# Changing a nanobody against 3-phenylpropionate/cinnamic acid dioxygenase subunit beta

The target was bacterial 3-phenylpropionate/cinnamic acid dioxygenase subunit beta: MKELIVNQEKRVSPELHYEISQFLYYEIALLDEWRFRDWLELLSEDLSYTMRTIVNAQTRDRRKSIQPPTTWLFNDNKFQLERRIARLETGMAWAEEPPSRTRHLLTNLVITETDLPDQFHVQSNYLLYRSQKERDEVFYVGKRLDCVRRNPKTDSWLICKREITLDQAVLTFHNLSVLF

The starting nanobody, numbered sequentially along its chain, was: EVQLVESGGGLVQPGGSLRLSCAASGFTFSLYSLSWVRQAPGKGLEWIGRIYSDGNTDYNPSLKSLVTISRDNSKNTLYLQMNSLRAEDTATYYCARRGPGVIGTRPSDIDGLGYWGQGTTVTVSS

The predicted pose of the binder on its target:
């Protein structure tokens, strides 16, 4: 049995699907190239950027595992993301804290219309490789639910919502240094 | 299928004015910028201008005083108003839309235009 993201919203045309996919591939390339200021320009001023964790409840107390976790790894607007980037840039400037090497893989895009003619939903799966120093390798895997909006002043797009689900238990991520 | 059809060309006297139209179909017109480009006989393509979905425009600086681009999203129609026409404005005029997946091109860069009309010919002659 395949696990598919199935929704009842109308799928966009193949051309529009290609366009939004190319935009999102460009967006993650900016992150992998450490072009964080260019990446910020792809975010709408009203951005909501959220990521929740699933608390690993493999303890002997199974009743705790029934209640959903409420811990946020991200709960940011655009200004708060800029502050995270400023912190990363400070580390880069000192050259004593090299940035993580990353590779964003984005796939399984389902792009659908919304009630607004200039906005679209994007459901996707991600795999994010992160390496810092020779031994610090991490993979993050999960899904994103994005909302993208046409930028009427350019021929491009803005991300106005990103909801990130991590499929892994997150035990120690209190200061996440990568962007999804 | 994306279609762009220009109309409104013809013979006009020097100093005259002309308004060209471009009827668009096969895509969501309101989401895309559109461009006008011309080609004089025996010459290369010359970018005229681009209009964005919000109605803002960028023009070729050498043509800015001659032309005005507008759009009517309710009619899926792009317009080019030309005034004070001279013999050197004799050309085939095309409307065009960027191709799929083209991101971040400058307005004057015609290499990213992937859908073109067949053109309408304007002749400025006494």
């Amino acid at each position: 049995m395949k696990e598919l993201i199935v929704n009842q919203e109308k799928r966009v045309s193949p051309e529009l699907h290609y366009e939004i996919s190319q935009f999102l591939y460009y967006e993650i390339a900016l992150l992998d190239e450490w072009r964080f200021r260019d990446w910020l320009e792809l975010l709408s001023e009203d951005l909501s950027y959220t990521m929740r964790t699933i608390v690993n409840a493999q303890t002997r107390d199974r009743r705790k595992s029934i209640q959903p976790p409420t811990t946020w790894l991200f709960n940011d607007n655009k200004f708060q993301l800029e502050r995270r980037i400023a912190r990363l840039e400070t580390g880069m400037a000192w050259a004593e804290e090299p940035p993580s090497r990353t590779r964003h893989l984005l796939t399984n895009l389902v792009i659908t219309e919304t009630d607004l003619p200039d906005q679209f939903h994007v459901q996707s799966n991600y795999l994010l490789y992160r390496s810092q120093k020779e031994r610090d390798e991490v993979f993050y895997v999960g899904k994103r639910l994005d909302c993208v909006r046409r930028n009427p002043k350019t021929d491009s797009w803005l991300i106005c919502k990103r909801e990130i689900t991590l499929d892994q238990a997150v035990l120690t991520f209190h200061n996440l240094s990568v962007l999804f | 299928e994306v279609q762009l059809v220009e109309s409104g060309g013809g013979l006009v006297q020097p100093g005259g004015s002309l308004r060209l139209s471009c009827a668009a179909s096969g895509f969501t017109f309101s989401l895309y910028s559109l461009s006008w480009v011309r080609q004089a006989p025996g010459k290369g393509l010359e970018w005229i201008g681009r209009i964005y979905s919000d109605g803002n425009t960028d023009y070729n600086p050498s043509l800015k005083s001659l032309v005005t681009i507008s759009r009517d999203n309710s009619k899926n129609t792009l317009y080019l108003q030309m005034n004070s026409l001279r013999a050197e404005d004799t050309a085939t005029y095309y409307c065009a839309r960027r191709g799929p997946g083209v991101i971040g091109t400058r307005p004057s860069d015609i290499d990213g235009l992937g859908y073109w009309g067949q053109g309408t010919t304007v002749t400025v002659s006494s």

All structures and effects below came from computing and comparing predicted complexes, and none was measured.

## Mutant 1: Y52D

The starting design served as the first template. Its Y52, in CDR2, lay against K153 and T154 in a target loop and was changed to aspartate. The change was predicted to be tolerated, with no clear gain, and the template stayed as it was.

D52 rested on target P152 instead. In this setting the aromatic ring appeared dispensable, perhaps because the new contact made up for those lost.

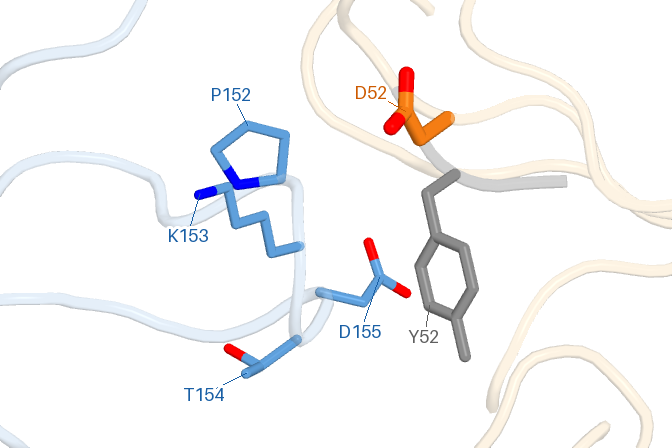
Y52D is shown near target P152, K153, T154 and D155, with the old side chain in gray, the new one in orange and target residues in blue. In every panel, a dashed line is a polar contact in that particular model; the text counts only contacts that most of the models share.

## Mutant 2: R97N

R97, at the start of CDR3, formed a salt bridge with E15 on a target helix. With asparagine in its place, predicted affinity fell, and arginine was retained.

The mutant could not be placed reliably on the target. Asparagine is short and neutral, so loss of the charge pairing was the likely cause.

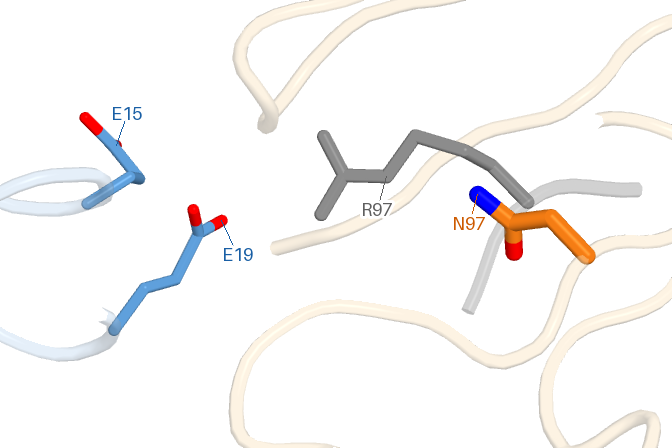
Binder change R97N is shown with target E15 and E19.

## Mutant 3: N56D

N56 in CDR2 only grazed target K153 and was changed to aspartate, which has a similar shape but a negative charge. The modelled interaction was about as strong as before, so the change was not carried forward.

D56 did form a salt bridge with target K153. Charge pairs on a protein surface often gain little because both partners must shed water, which may have applied here.

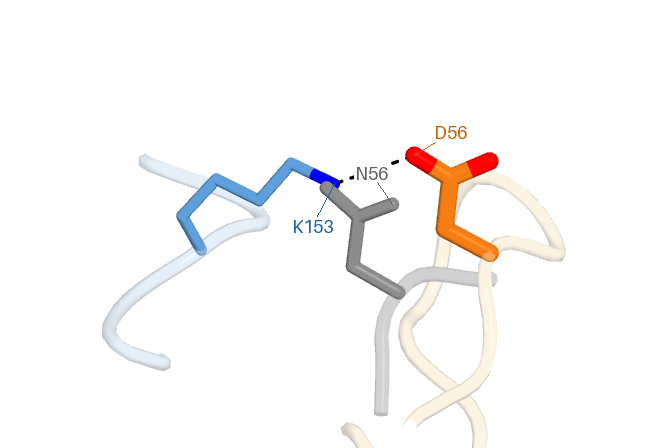
Binder change N56D is shown beside target K153.

## Mutant 4: N56Y

The same binder residue, N56, at the edge of contact with target K153, was next changed to tyrosine. This was computed to be unfavorable, and the template kept asparagine.

No dependable binding pose emerged. Since the similarly sized aspartate had been tolerated, the bulk of the ring was a plausible cause.

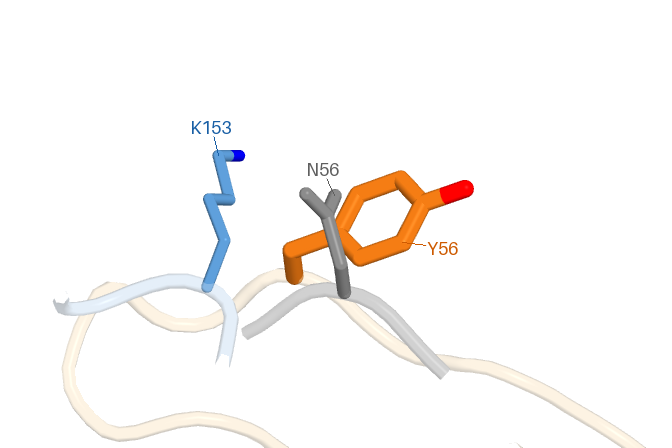
Binder change N56Y is shown beside target K153.

## Mutant 5: R98K

R98 in CDR3 formed salt bridges with target E19 and D155, lay against D155 and hydrogen-bonded to its backbone. It also sat near the like charge of target R150. When it was changed to lysine, predicted affinity rose, and this mutant became the template.

K98 gave up the salt bridge with target D155 but kept the other contacts, and it remained near R150. The contacts alone did not explain the gain. Possibly lysine's compact charged group fitted this mix of acidic and basic neighbors more easily than arginine's broad one.

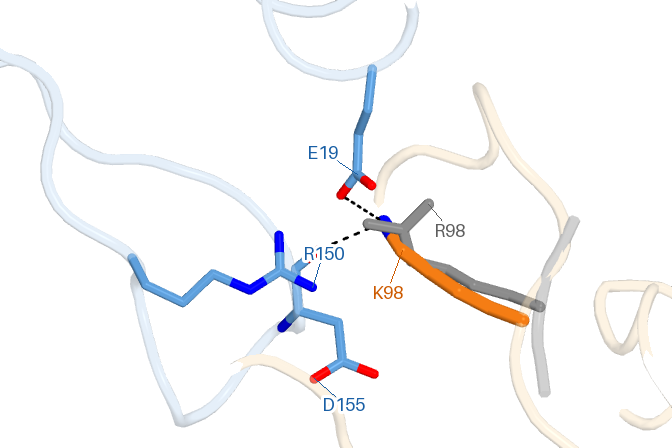
Binder change R98K is shown among target E19, R150 and D155.

## Mutant 6: Y32F

In the R98K template, Y32 of CDR1 hydrogen-bonded to target E19 and rested against both E19 and R150. Changing it to phenylalanine removed only the hydroxyl. The modelled interaction got much stronger, making Y32F+R98K the template.

F32 kept the ring's packing, while target E19 gained a salt bridge with binder R97 and a hydrogen bond with the backbone of binder G101. Binder S33 also settled against target D155. In exchange, binder K98 lost its packing and backbone hydrogen bond with D155, and binder Y115 lost its hydrogen bond to target E15.

Removing the hydroxyl may have freed target E19 for better partners. An existing hydrogen bond is not always the best use of a polar group.

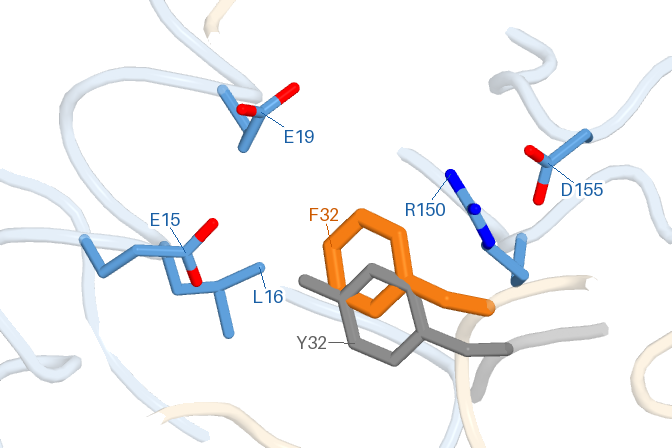
Binder change Y32F is shown with target E15, L16, E19, R150 and D155.

## Mutant 7: L31Q

L31 in CDR1 nestled among target L16, D118, F120 and R150, with its backbone hydrogen-bonded to R150. Glutamine at this position was predicted to be severely damaging, and leucine stayed.

The prediction gave no trustworthy arrangement of the complex. Target L16 and F120 offered a hydrophobic patch, where a polar amide would probably lose its water without finding good replacement partners.

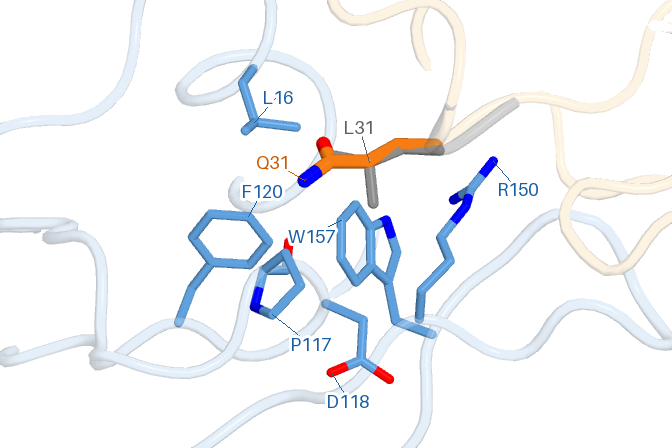
Binder change L31Q is laid onto the template's pose, with target L16, P117, D118, F120, R150 and W157.

## Mutant 8: P100L

P100 in CDR3 leaned on Y18 of the target helix and was changed to leucine. Predicted affinity dropped, so the template was unchanged.

L100 reached target E15 as well as Y18. Elsewhere, binder Y52 shifted from target P152 to T154, binder K98 regained packing with target D155, and binder F32 lost its contact with target R150. These shifts may have outweighed the added local contact, though the cause was uncertain.

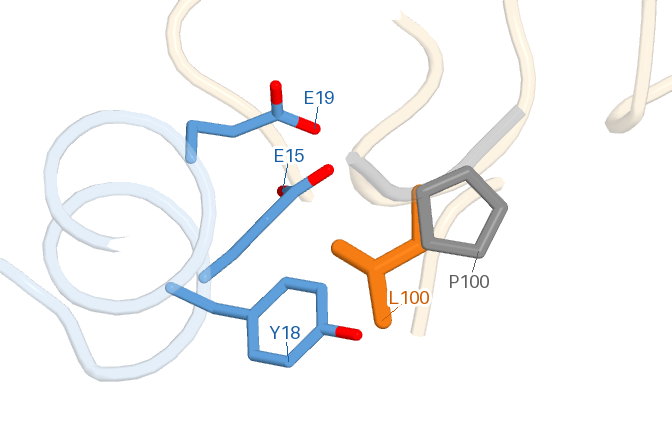
Binder change P100L is shown with target E15, Y18 and E19.

## Mutant 9: Y52D

In the Y32F+R98K template, binder Y52 lay against target P152 and K153, and it was again changed to aspartate. This time the change was predicted to be advantageous, and Y32F+Y52D+R98K became the template.

D52 kept the contact with target P152. Binder T105 gained a hydrogen bond from its backbone to that of target T154, and binder K98 came to rest on target D155, although binder S33 lost its side-chain hydrogen bond to D155.

The smaller residue may have let CDR3 approach the target loop, an opening that perhaps paid off only after the other changes. A change that is neutral in one background can be worth testing in another.

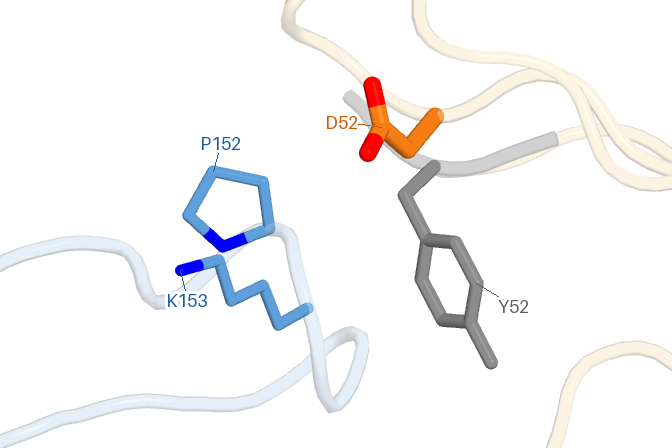
Binder change Y52D is shown with target P152 and K153.

## Mutant 10: T105R

T105 in CDR3, whose backbone now hydrogen-bonded to that of target T154, was changed to arginine. The modelled interaction got weaker, and threonine was kept.

R105 made no lasting contact with the target. Binder S33 recovered its side-chain bond to target D155, but binder F27 lost its packing against target E15. The long side chain probably disturbed the local shape of CDR3, on which a backbone contact depends.

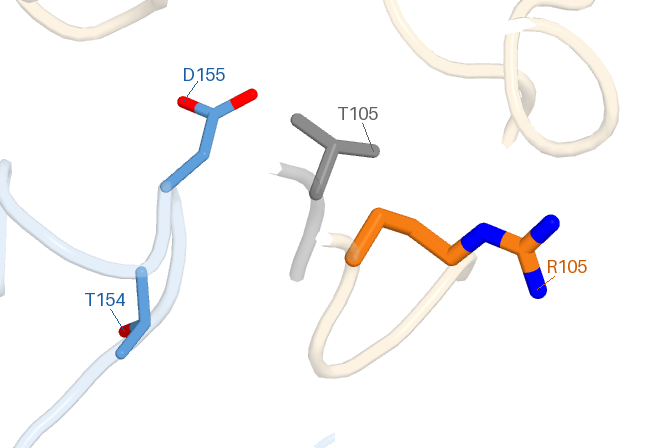
Binder change T105R is shown near target T154 and D155.

## Mutant 11: F32K

The ring of binder F32, lying against target E19 and R150, was replaced by lysine. The change was computed to be highly unfavorable and was discarded.

No reliable pose was found. Lysine might have paired with target E19, but it removed the flat packing surface and added positive charge near target R150. Taken with Y32F, this suggested a preference for a nonpolar ring.

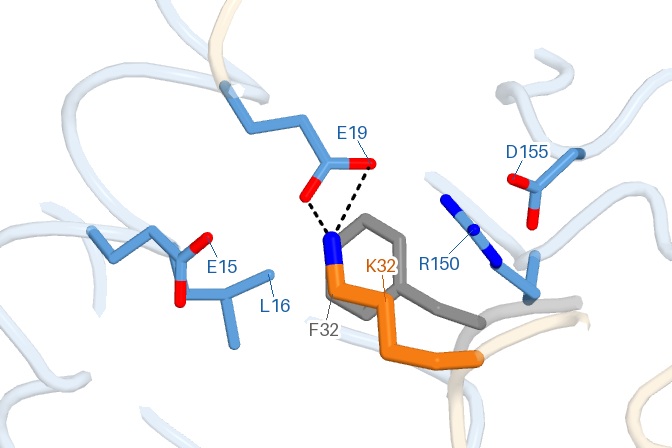
Binder change F32K is shown with target E15, L16, E19, R150 and D155.

## Mutant 12: P100H

In the current template, binder P100 only brushed target Y18 and E19. With histidine there, predicted affinity fell sharply, and proline remained.

H100 lay against target Y18, but the backbone of neighboring binder G101 lost its hydrogen bond to target E19. That bond had appeared with Y32F, and its loss may have cost more than the new packing returned.

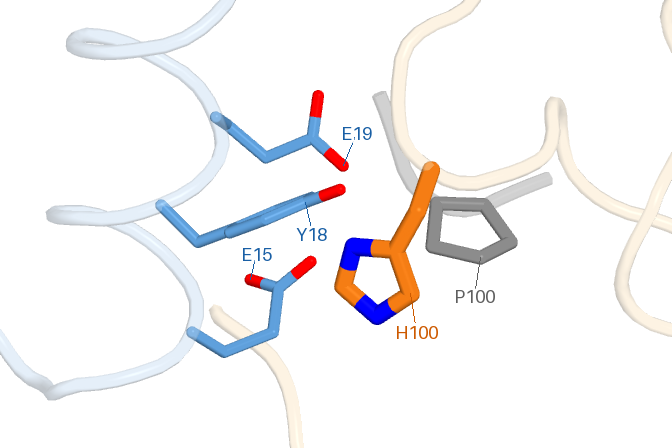
Binder change P100H is shown with target E15, Y18 and E19.

## Mutant 13: V102A

V102 in CDR3, in only marginal contact with target E19, was shortened to alanine. This was predicted to be damaging, so the template kept valine.

A102 had no consistent contact with the target, and the interface offered little explanation. The branched valine may have helped to shape the binder loop.

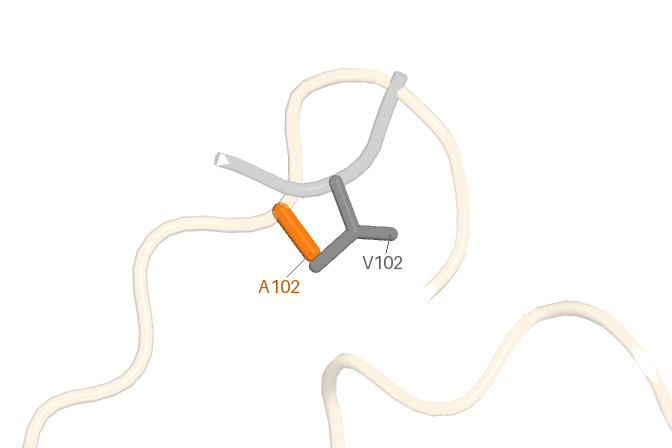
Binder change V102A is shown with no target residue close enough to be drawn.

## Mutant 14: P100Y

Binder P100, still lightly touching target Y18 and E19, was changed to tyrosine. Predicted affinity stayed about level, and the change was not adopted.

Y100 rested on target E15, while binder F27 lost its packing with that glutamate and binder R97 lost its salt bridge to it. Binder F32 also came away from target E19. Gains and losses may have cancelled. Because tyrosine was tolerated where leucine and histidine were not, neither size nor a strict need for proline explained this position.

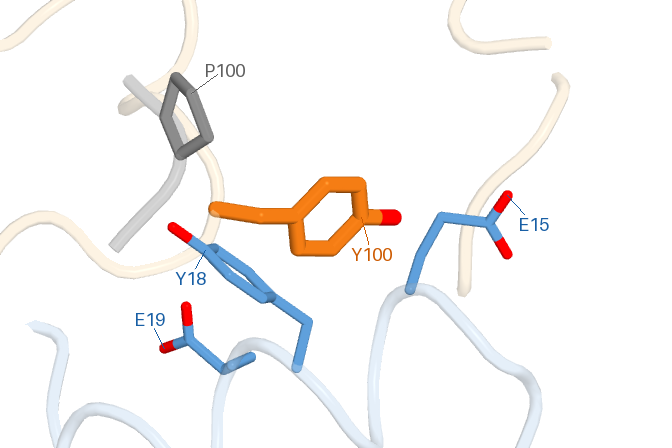
Binder change P100Y is shown with target E15, Y18 and E19.

## Mutant 15: G104Y

G104 in CDR3 skimmed target T154, D155 and S156 and was changed to tyrosine. The modelled interaction became far weaker, and glycine was retained.

The mutant's placement on the target was uncertain. Glycine permits close approach and unusual backbone angles, so a large ring probably either crowded the target or distorted CDR3.

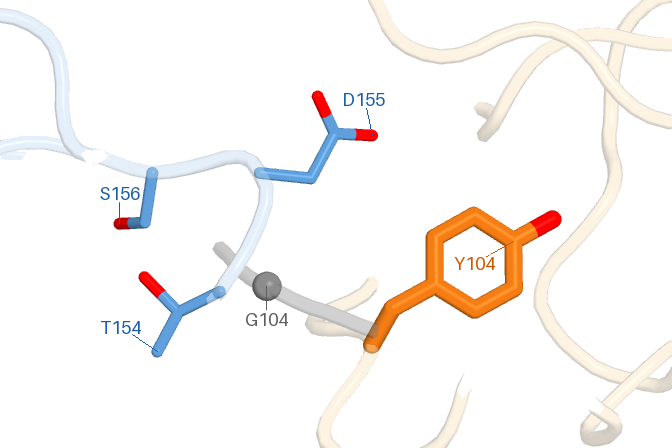
Binder change G104Y is laid onto the template's pose, with target T154, D155 and S156.

## Mutant 16: S33K

S33 in CDR1 sat against target D155 and hydrogen-bonded to it through the binder backbone. Changing it to lysine was computed to be strongly unfavorable, leaving the template as it was.

No convincing complex was predicted. Although lysine would complement the charge of target D155, there was probably too little room for it where serine had fitted.

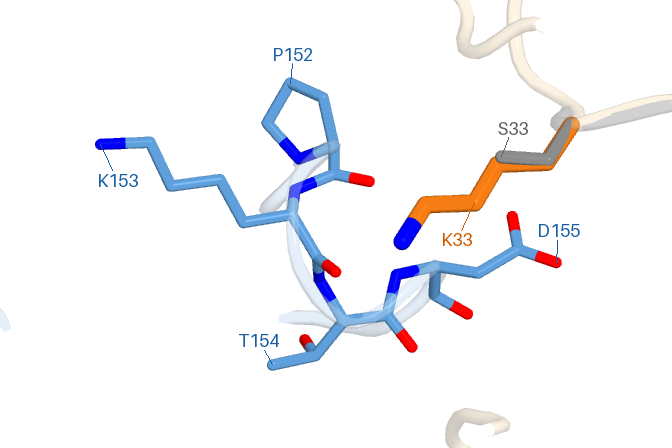
Binder change S33K is laid onto the template's pose, with target P152, K153, T154 and D155.

## The resulting design: Y32F+Y52D+R98K

The best design overall carried Y32F+Y52D+R98K. Its predicted affinity was far above that of the starting nanobody, and its interface was modelled with confidence.

Its sequence was: EVQLVESGGGLVQPGGSLRLSCAASGFTFSLFSLSWVRQAPGKGLEWIGRIDSDGNTDYNPSLKSLVTISRDNSKNTLYLQMNSLRAEDTATYYCARKGPGVIGTRPSDIDGLGYWGQGTTVTVSS

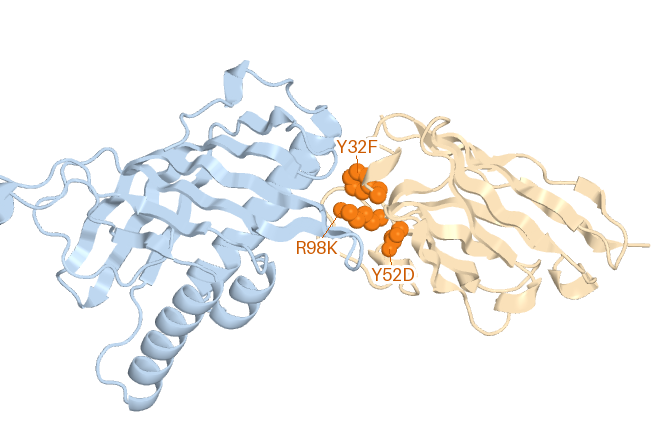
The whole final complex is shown with the target in pale blue, the binder in pale orange and the side chains of Y32F+Y52D+R98K as orange spheres.

## What this target wants from a binder

In CDR1, the predictions favored nonpolar packing, with leucine at binder position 31 against target L16, F120 and R150, and phenylalanine at 32 against target E19 and R150. The acidic face of the target helix called for positive charge from CDR3, with arginine at 97 pairing with target E15 and E19, and lysine at 98 pairing with E19. Binder I103 also lay against target F23 and Y26, although it was never varied.

Along target P152 to S156, the predictions favored small binder side chains: serine at 33, glycine at 104, threonine at 105 and, once F32 and K98 were present, aspartate at 52. Backbone hydrogen bonds from binder G101, I103 and T105 to target E19, S156 and T154, respectively, suggested that the shape of CDR3 was worth preserving.

The binder changes to avoid, according to the predictions, were polar or charged replacements at 31 and 32, loss of the charge at 97, and long or bulky side chains at 33, 56, 104 and 105. Trimming V102 to alanine was also disfavored, as was leucine or histidine at 100, where proline and tyrosine fared about equally well.